# Tuning a nanobody against phosphinothricin acetyltransferase

The target was bacterial phosphinothricin acetyltransferase, an enzyme that inactivates the herbicide phosphinothricin.

Target sequence: MIRNVTLNDAVIITEIYNYYIKNSIATFDEEPVEVVYFESKIKEVTKHFSWYVFEKDNEVLGYAYANSWNTRSAYYKTAEVSVYLKPNIVSRGIGTFLYEKLINELKEQNYHVVIGGISLPNEASVRLHEKFGFQKVAHFKEVGYKFNKWVDVGYWQLTLNNKSK

The site combined helical residues (including K107 and E130 to F132), strand residues (Q135, L158 and T159) and loop residues (G133, F134 and L160 to S164). All structures and effects described here came from a structural model and remain plausible but untested predictions.

Starting nanobody: QVQLVESGGGLVQAGGSLRLSCAASGRTDSLAVMGWFRQAPGKERESVAAIILIIDLTHYADSVKGRFTISRDNSKNTVYLQMNSLKPEDTAVYYCAAAESGASWDNYDELYWGQGTQVTVSS

Structure prediction before any mutation:
């Protein structure tokens, strides 16, 4: 079941995110964050963007949200999307359900471009984005450093409005 | 392997309508985009309409926007191109095309292609 995030979800969202801080390149944050970090982030993001959670049997199994791509005003029709799933969950398309809801909402809000940034390698995230018709548009080599290894970041883009050409 | 079979082409007077169909068969579960290209005599092949299957997101060339509509049936293996208010400049061979996840719609070598169906619009 997909629903809007509440502040009470900040505890489980923090637990999910801190797992990826400690165990993956999916985020470039390196120190675990406190629950108040996500309480503040939820309040700020939801002023203008959607944040969904996937819940089953009263347990949050993942979340996805949109945010501004860049603070400069000319980017106002471009959104960035992020998705995180509870680790070790055998899921039959939780990321897909979250992205179906989130991307359709951005379309209804008349956004023009959606961007997803992916630390590489991450085949699951790449497959999710490409399933939705995103196209890889950039590859930044060695822009991150984590776990004593240099990490690449790729960017995937989806255009939501009808093509003018 | 994916096979695409078009139908519905023909001769029509200007202002008329035609509906093209494209049936996909084979390993269709990896397809992310389906759509239509056209090629007029002496011109390069151009994208006409595309649909991203998982969210039914449609894209159109400017020259056909408002006149052509791409759609698909509930099986998600057949796409249609409804062509209204046809003009002589719409005369072309129309090709169905499909892209697997990750393939670029702009890179023709990455796409599956149908054999094409002729559409002729007389003035």
């Amino acid at each position: 079941m997909i629903r809007n995030v509440t502040l009470n979800d900040a505890v489980i969202i923090t637990e999910i995110y801190n797992y990826y801080i400690k165990n993956s390149i999916a985020t470039f944050d390196e120190e675990p964050v406190e629950v108040v970090y996500f309480e503040s982030k939820i309040k700020e993001v939801t002023k203008h963007f959607s944040w969904y959670v996937f819940e089953k049997d009263n347990e949050v199994l993942g979340y996805a949200y949109a945010n501004s791509w860049n603070t400069r005003s000319a980017y106002y029709k471009t959104a960035e999307v992020s998705v995180y799933l509870k680790p070790n969950i055998v899921s039959r398309g939780i990321g897909t359900f979250l992205y179906e809801k989130l991307i359709n909402e951005l379309k209804e809000q008349n956004y023009h471009v959606v961007i997803g940034g992916i630390s590489l390698p991450n085949e699951a995230s790449v497959r999710l984005h490409e399933k939705f018709g995103f196209q890889k548009v950039a590859h930044f080599k060695e822009v991150g450093y984590k776990f004593n290894k240099w990490v690449d970041v790729g960017y995937w883009q989806l255009t939501l409005n009808n093509k003018s050409k | 392997q994916v096979q695409l079979v078009e139908s519905g082409g023909g001769l029509v007077q200007a202002g008329g309508s035609l509906r093209l169909s494209c049936a996909a068969s084979g390993r269709t579960d990896s397809l992310a985009v389906m759509g239509w290209f056209r090629q007029a005599p002496g011109k390069e092949r151009e994208s006409v309409a595309a649909i991203i299957l998982i969210i039914d997101l449609t894209h159109y060339a400017d020259s056909v926007k408002g006149r052509f509509t791409i759609s698909r049936d509930n099986s998600k293996n057949t796409v249609y191109l409804q062509m209204n208010s046809l003009k002589p400049e719409d005369t072309a061979v129309y090709y169905c095309a499909a892209a697997e996840s990750g393939a670029s719609w702009d890179n023709y070598d990455e796409l599956y292609w149908g054999q094409g169906t002729q559409v002729t619009v007389s003035s």

Numbering runs sequentially along each chain, without an antibody scheme. Initially, the binder's CDR2 loop supplied most contacts: I52, I54 and I55 lay against the target's K131 to G133, L57 met K107 and L160, and H59 hydrogen-bonded to the T159 backbone. From CDR3, S101 touched the target's E130 and the A103 backbone bonded to Q135. Each candidate mutated the binder and was compared with the working design, the best one so far.

## Candidate 1

I52R+L57I+T58F was expected to reduce affinity sharply. In CDR2, I52 had rested on the target's G133, L57 had met K107 and L160, and T58 had grazed N162. The candidate could not be placed reliably on the target. A long, charged arginine or a bulky phenylalanine may have fitted poorly, but no mutation was tested alone.

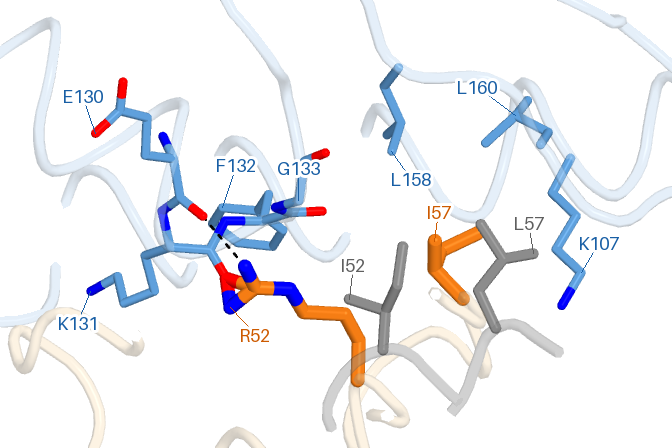
L57I and I52R near the target's K107, F132, G133 and L160, with old side chains gray, new ones orange and target residues blue. These views use one predicted model apiece and draw its polar contacts as dashes; a bond that most other predictions lack is treated as absent in the text.

## Candidate 2

With I54H+T58G, a large drop in affinity was expected. The binder's I54 had lain against the target's K131 and F132, and no dependable binding arrangement emerged after the change. Histidine may have been too polar for that surface, or glycine at 58 may have loosened CDR2.

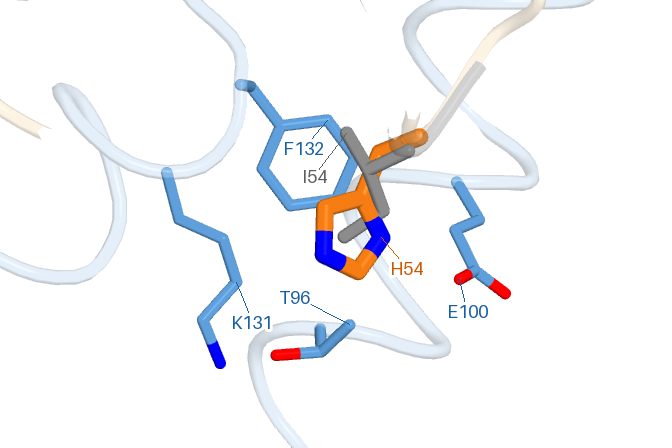
I54H beside the target's T96, E100, K131 and F132.

## Candidate 3

L57I+T58L was expected to enhance affinity, and it became the working design. Position 57 exchanged the target's K107 for L158 while keeping L160, placing isoleucine against two nonpolar side chains. The binder's L58 only brushed N161 and N162. Meanwhile, its unchanged I55 gained contact with the target's N104 and a backbone hydrogen bond to K107. CDR2 seemed to have settled more snugly, though the credit belonged to the pair.

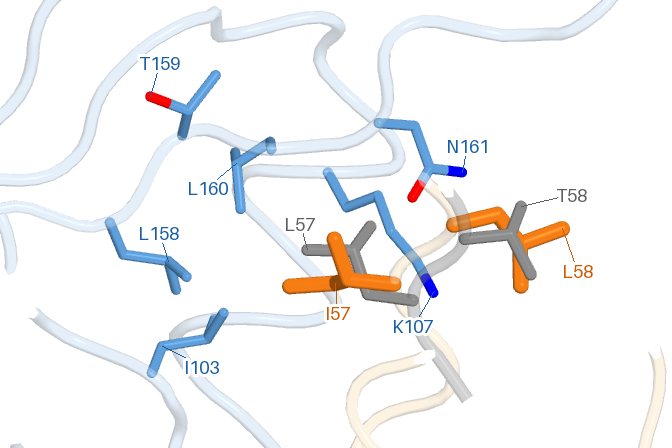
L57I and T58L near the target's K107, L158, L160 and N161.

## Candidate 4

H59S was expected to reduce affinity greatly. This CDR2 histidine had hydrogen-bonded to the target's T159 backbone, and with serine the model found no convincing complex. Serine can also form hydrogen bonds, but it was probably too short to span the gap.

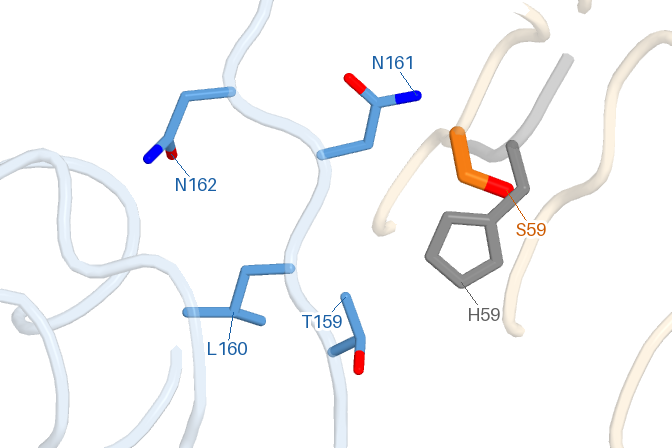
H59S with the target's T159 to N162.

## Candidate 5

L58N+S101A left expected affinity about the same and was not kept. The binder's N58 made a backbone hydrogen bond to the target's N161, while A101 touched E130 as serine had. Elsewhere, I55 lost its bond to the target's K107 and I57 lost contact with L158, so gains and losses may have cancelled.

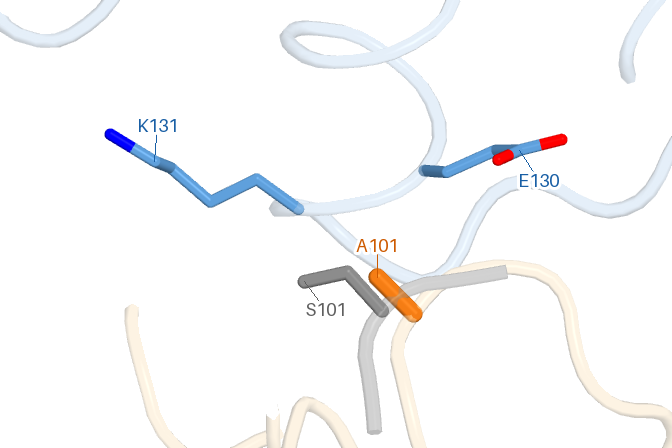
S101A beside the target's E130 and K131.

## Candidate 6

A steep reduction in affinity was expected from I54L+D56G+I57L. In CDR2, I54 had contacted the target's K131 and F132, D56 had skimmed K107, and I57 had sat against L158 and L160. The candidate's placement was uncertain. Both leucines preserved nonpolar character, so altered side-chain shape or added flexibility from glycine may have been responsible.

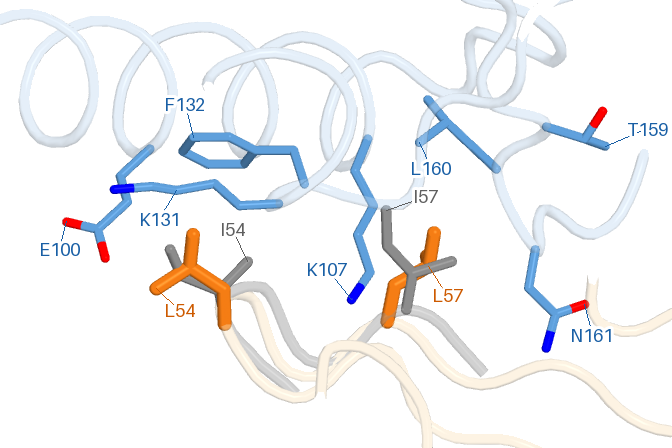
I57L and I54L near the target's K107, K131, F132 and L160.

## Candidate 7

I54D+G102H was expected to lower affinity severely. It put a charge where the binder's I54 had met the target's K131 and F132, and a ring where G102, in CDR3, had lightly touched E130 and Q135. No trustworthy complex resulted. Burying aspartate against phenylalanine would be costly, but crowding at 102 was also plausible.

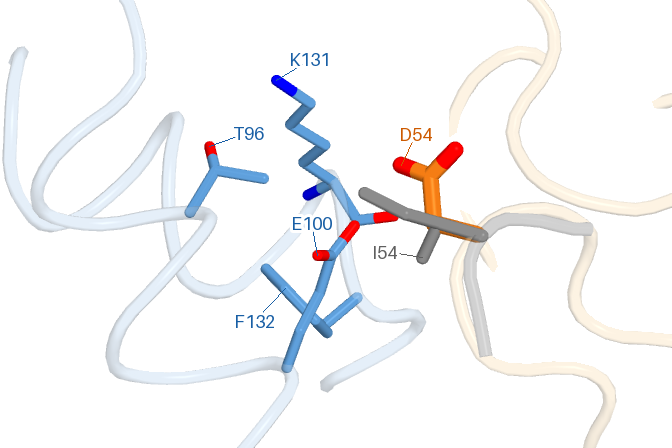
I54D, with the variant laid onto the earlier design's pose, near the target's E100, K131 and F132.

## Candidate 8

S101P was expected to enhance affinity and was carried forward. Serine at this CDR3 position had contacted only the target's E130, whereas proline reached K131 too. Its ring offers nonpolar surface and restricts the backbone, and either property could have helped. Here the gain could be assigned to a single mutation.

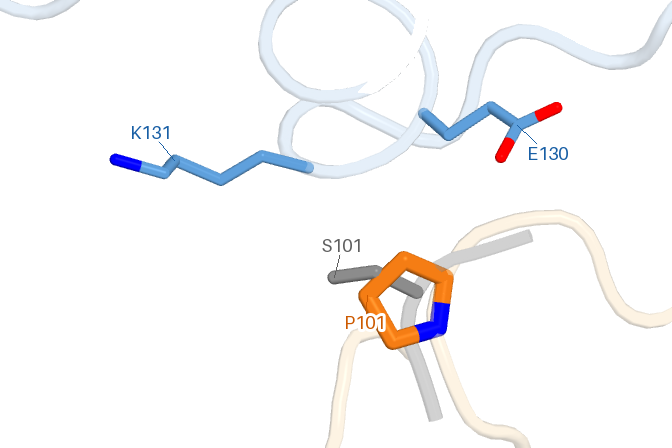
S101P next to the target's E130 and K131.

## Candidate 9

For S30D+V33R, expected affinity hardly moved, and the working design stayed as it was. Neither CDR1 position had touched the target consistently. D30 still did not, but R33 reached the target's G133 backbone with a hydrogen bond. That bond brought no evident net benefit in this pairing.

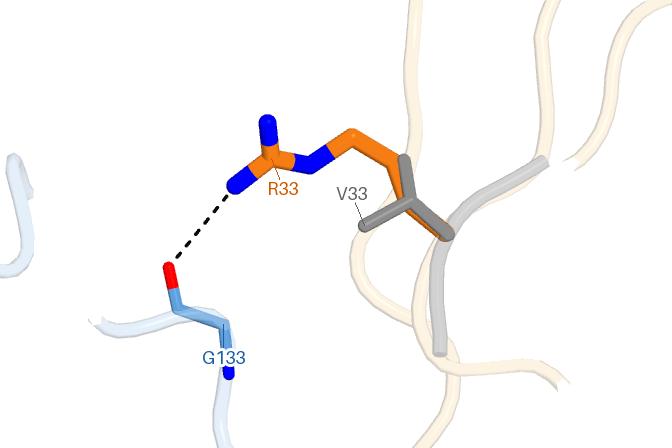
V33R with the target's G133.

## Candidate 10

L58V+H59Q+G102I was expected to reduce affinity markedly. In the working design, the binder's L58 now made a backbone hydrogen bond to the target's N161, H59 bonded to the T159 backbone, and G102 lay lightly against E130 and Q135. The candidate could not be positioned with confidence. Glutamine may have missed histidine's geometry, or isoleucine may have crowded CDR3, but the three effects were inseparable.

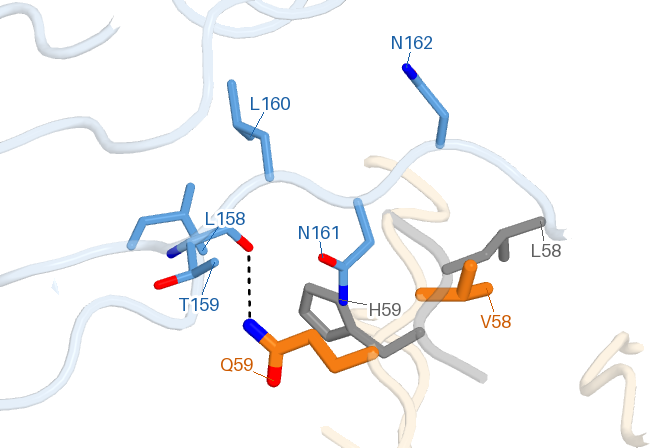
H59Q and L58V alongside the target's L158 to N162.

## Candidate 11

I52V made no appreciable difference to expected affinity and was set aside. The contact from this CDR2 position shifted from the target's G133 to F132. Valine is one carbon smaller but still branched and nonpolar, which apparently sufficed.

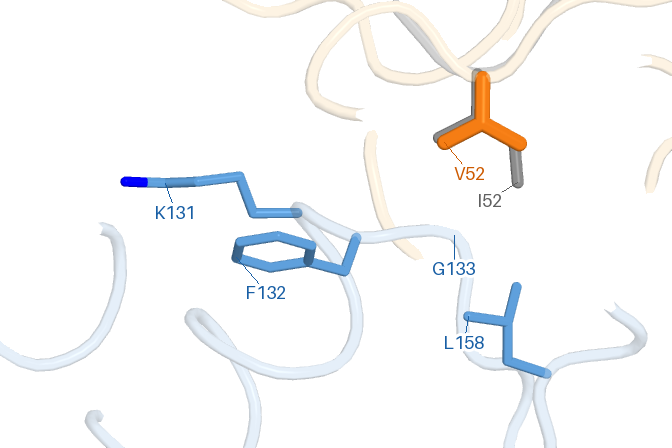
I52V near the target's K131, F132, G133 and L158.

## Candidate 12

Affinity was expected to hold steady with I52V+Y108S, which was not adopted. The binder's V52 met both F132 and G133 on the target, while its I57 lost a contact with N161. Position 108 in CDR3 had no lasting target contact as either tyrosine or serine, which may explain why removing the ring was tolerated.

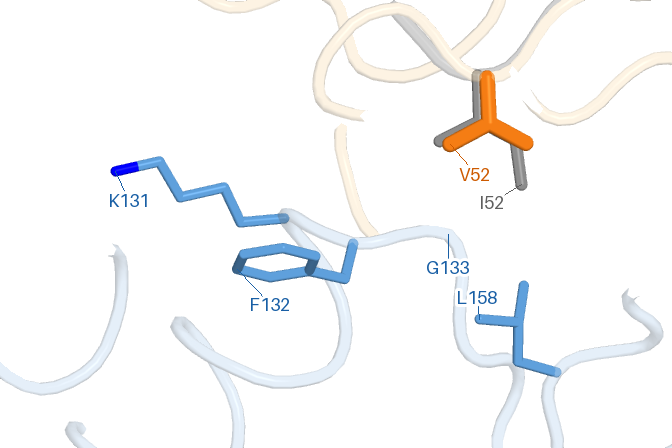
I52V with the target's F132, G133 and nearby residues.

## Candidate 13

L31I+V33R+A103K was expected to enhance affinity and became the working design. In CDR1, position 31 still made no steady contact, while R33 again hydrogen-bonded to the target's G133 backbone. In CDR3, K103 kept alanine's backbone bond to the target's Q135. Because the arginine bond had also appeared in candidate 9 without benefit, the contacts did not fully explain this gain.

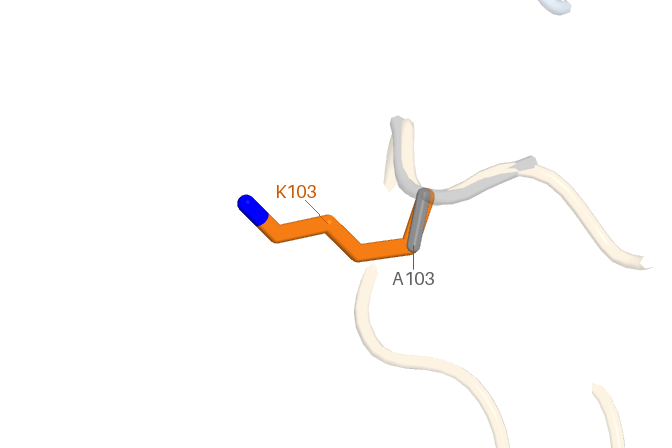
A103K, with no target residue close enough to be drawn.

## Candidate 14

I52V+S104N was expected to leave affinity essentially unchanged and was dropped. Where the binder's I52 had rested on the target's G133, valine only grazed F132 and G133. Position 104 in CDR3 brushed the target's Q135 as either serine or asparagine, suggesting that it contributed little.

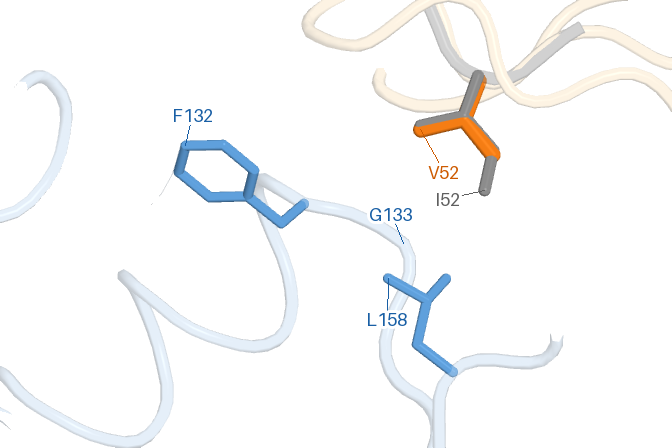
I52V beside the target's F132, G133 and L158.

## Candidate 15

From G102V, a large reduction in affinity was expected. The binder's glycine had lightly touched the target's E130 and F134, whereas valine pressed against E130 alone. The closer contact did not explain the loss. CDR3 may have needed glycine's small size or backbone freedom, consistent with the poor results of candidates carrying histidine or isoleucine there.

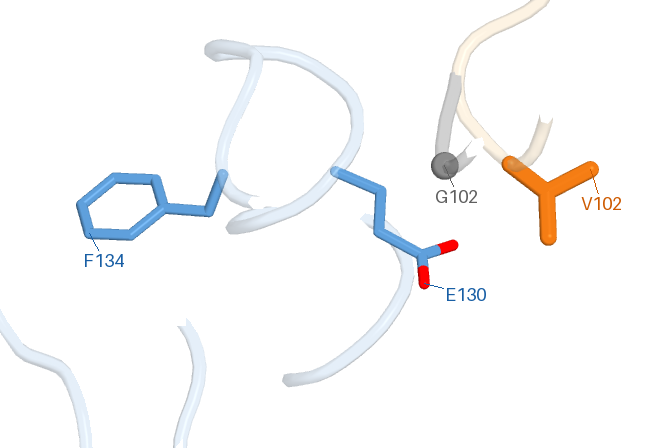
G102V near the target's E130 and F134.

## What the predictions favor

The best design was candidate 13, carrying L31I+V33R+L57I+T58L+S101P+A103K. Its interface was modelled confidently, and its expected affinity was far higher than at the start.

Final nanobody: QVQLVESGGGLVQAGGSLRLSCAASGRTDSIARMGWFRQAPGKERESVAAIILIIDILHYADSVKGRFTISRDNSKNTVYLQMNSLKPEDTAVYYCAAAEPGKSWDNYDELYWGQGTQVTVSS

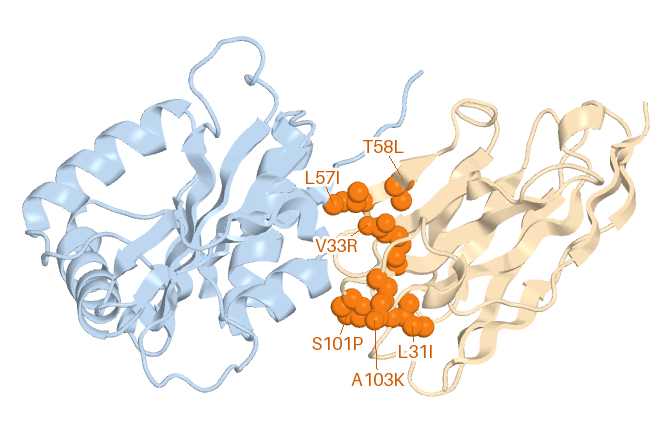
The final complex, with the target pale blue, the binder pale orange and side chains that differ from the start as orange spheres.

The predictions favored a nonpolar CDR2. The binder's I54 lay against the target's K131 and F132, I55 against E100, I103, N104 and F132, and I57 against L158 and L160. Either isoleucine or valine served at binder position 52, near the target's G133.

Hydrogen bonds involving backbone atoms surrounded this core. The binder's H59 reached the target's T159 and L160 backbone, and R33 reached that of G133. The binder's own backbone bonded from I55 to the target's K107, from L58 to N161 and N162, from Y60 to N162, and from K103 to Q135. In CDR3, proline was favored at 101, against the target's E130, followed by glycine at 102.

The clearest changes to avoid were shortening the binder's H59 to serine and enlarging G102 to valine, each predicted to be very costly alone. Replacing I54 or putting arginine at 52 also looked risky, although those mutations were only tried alongside others.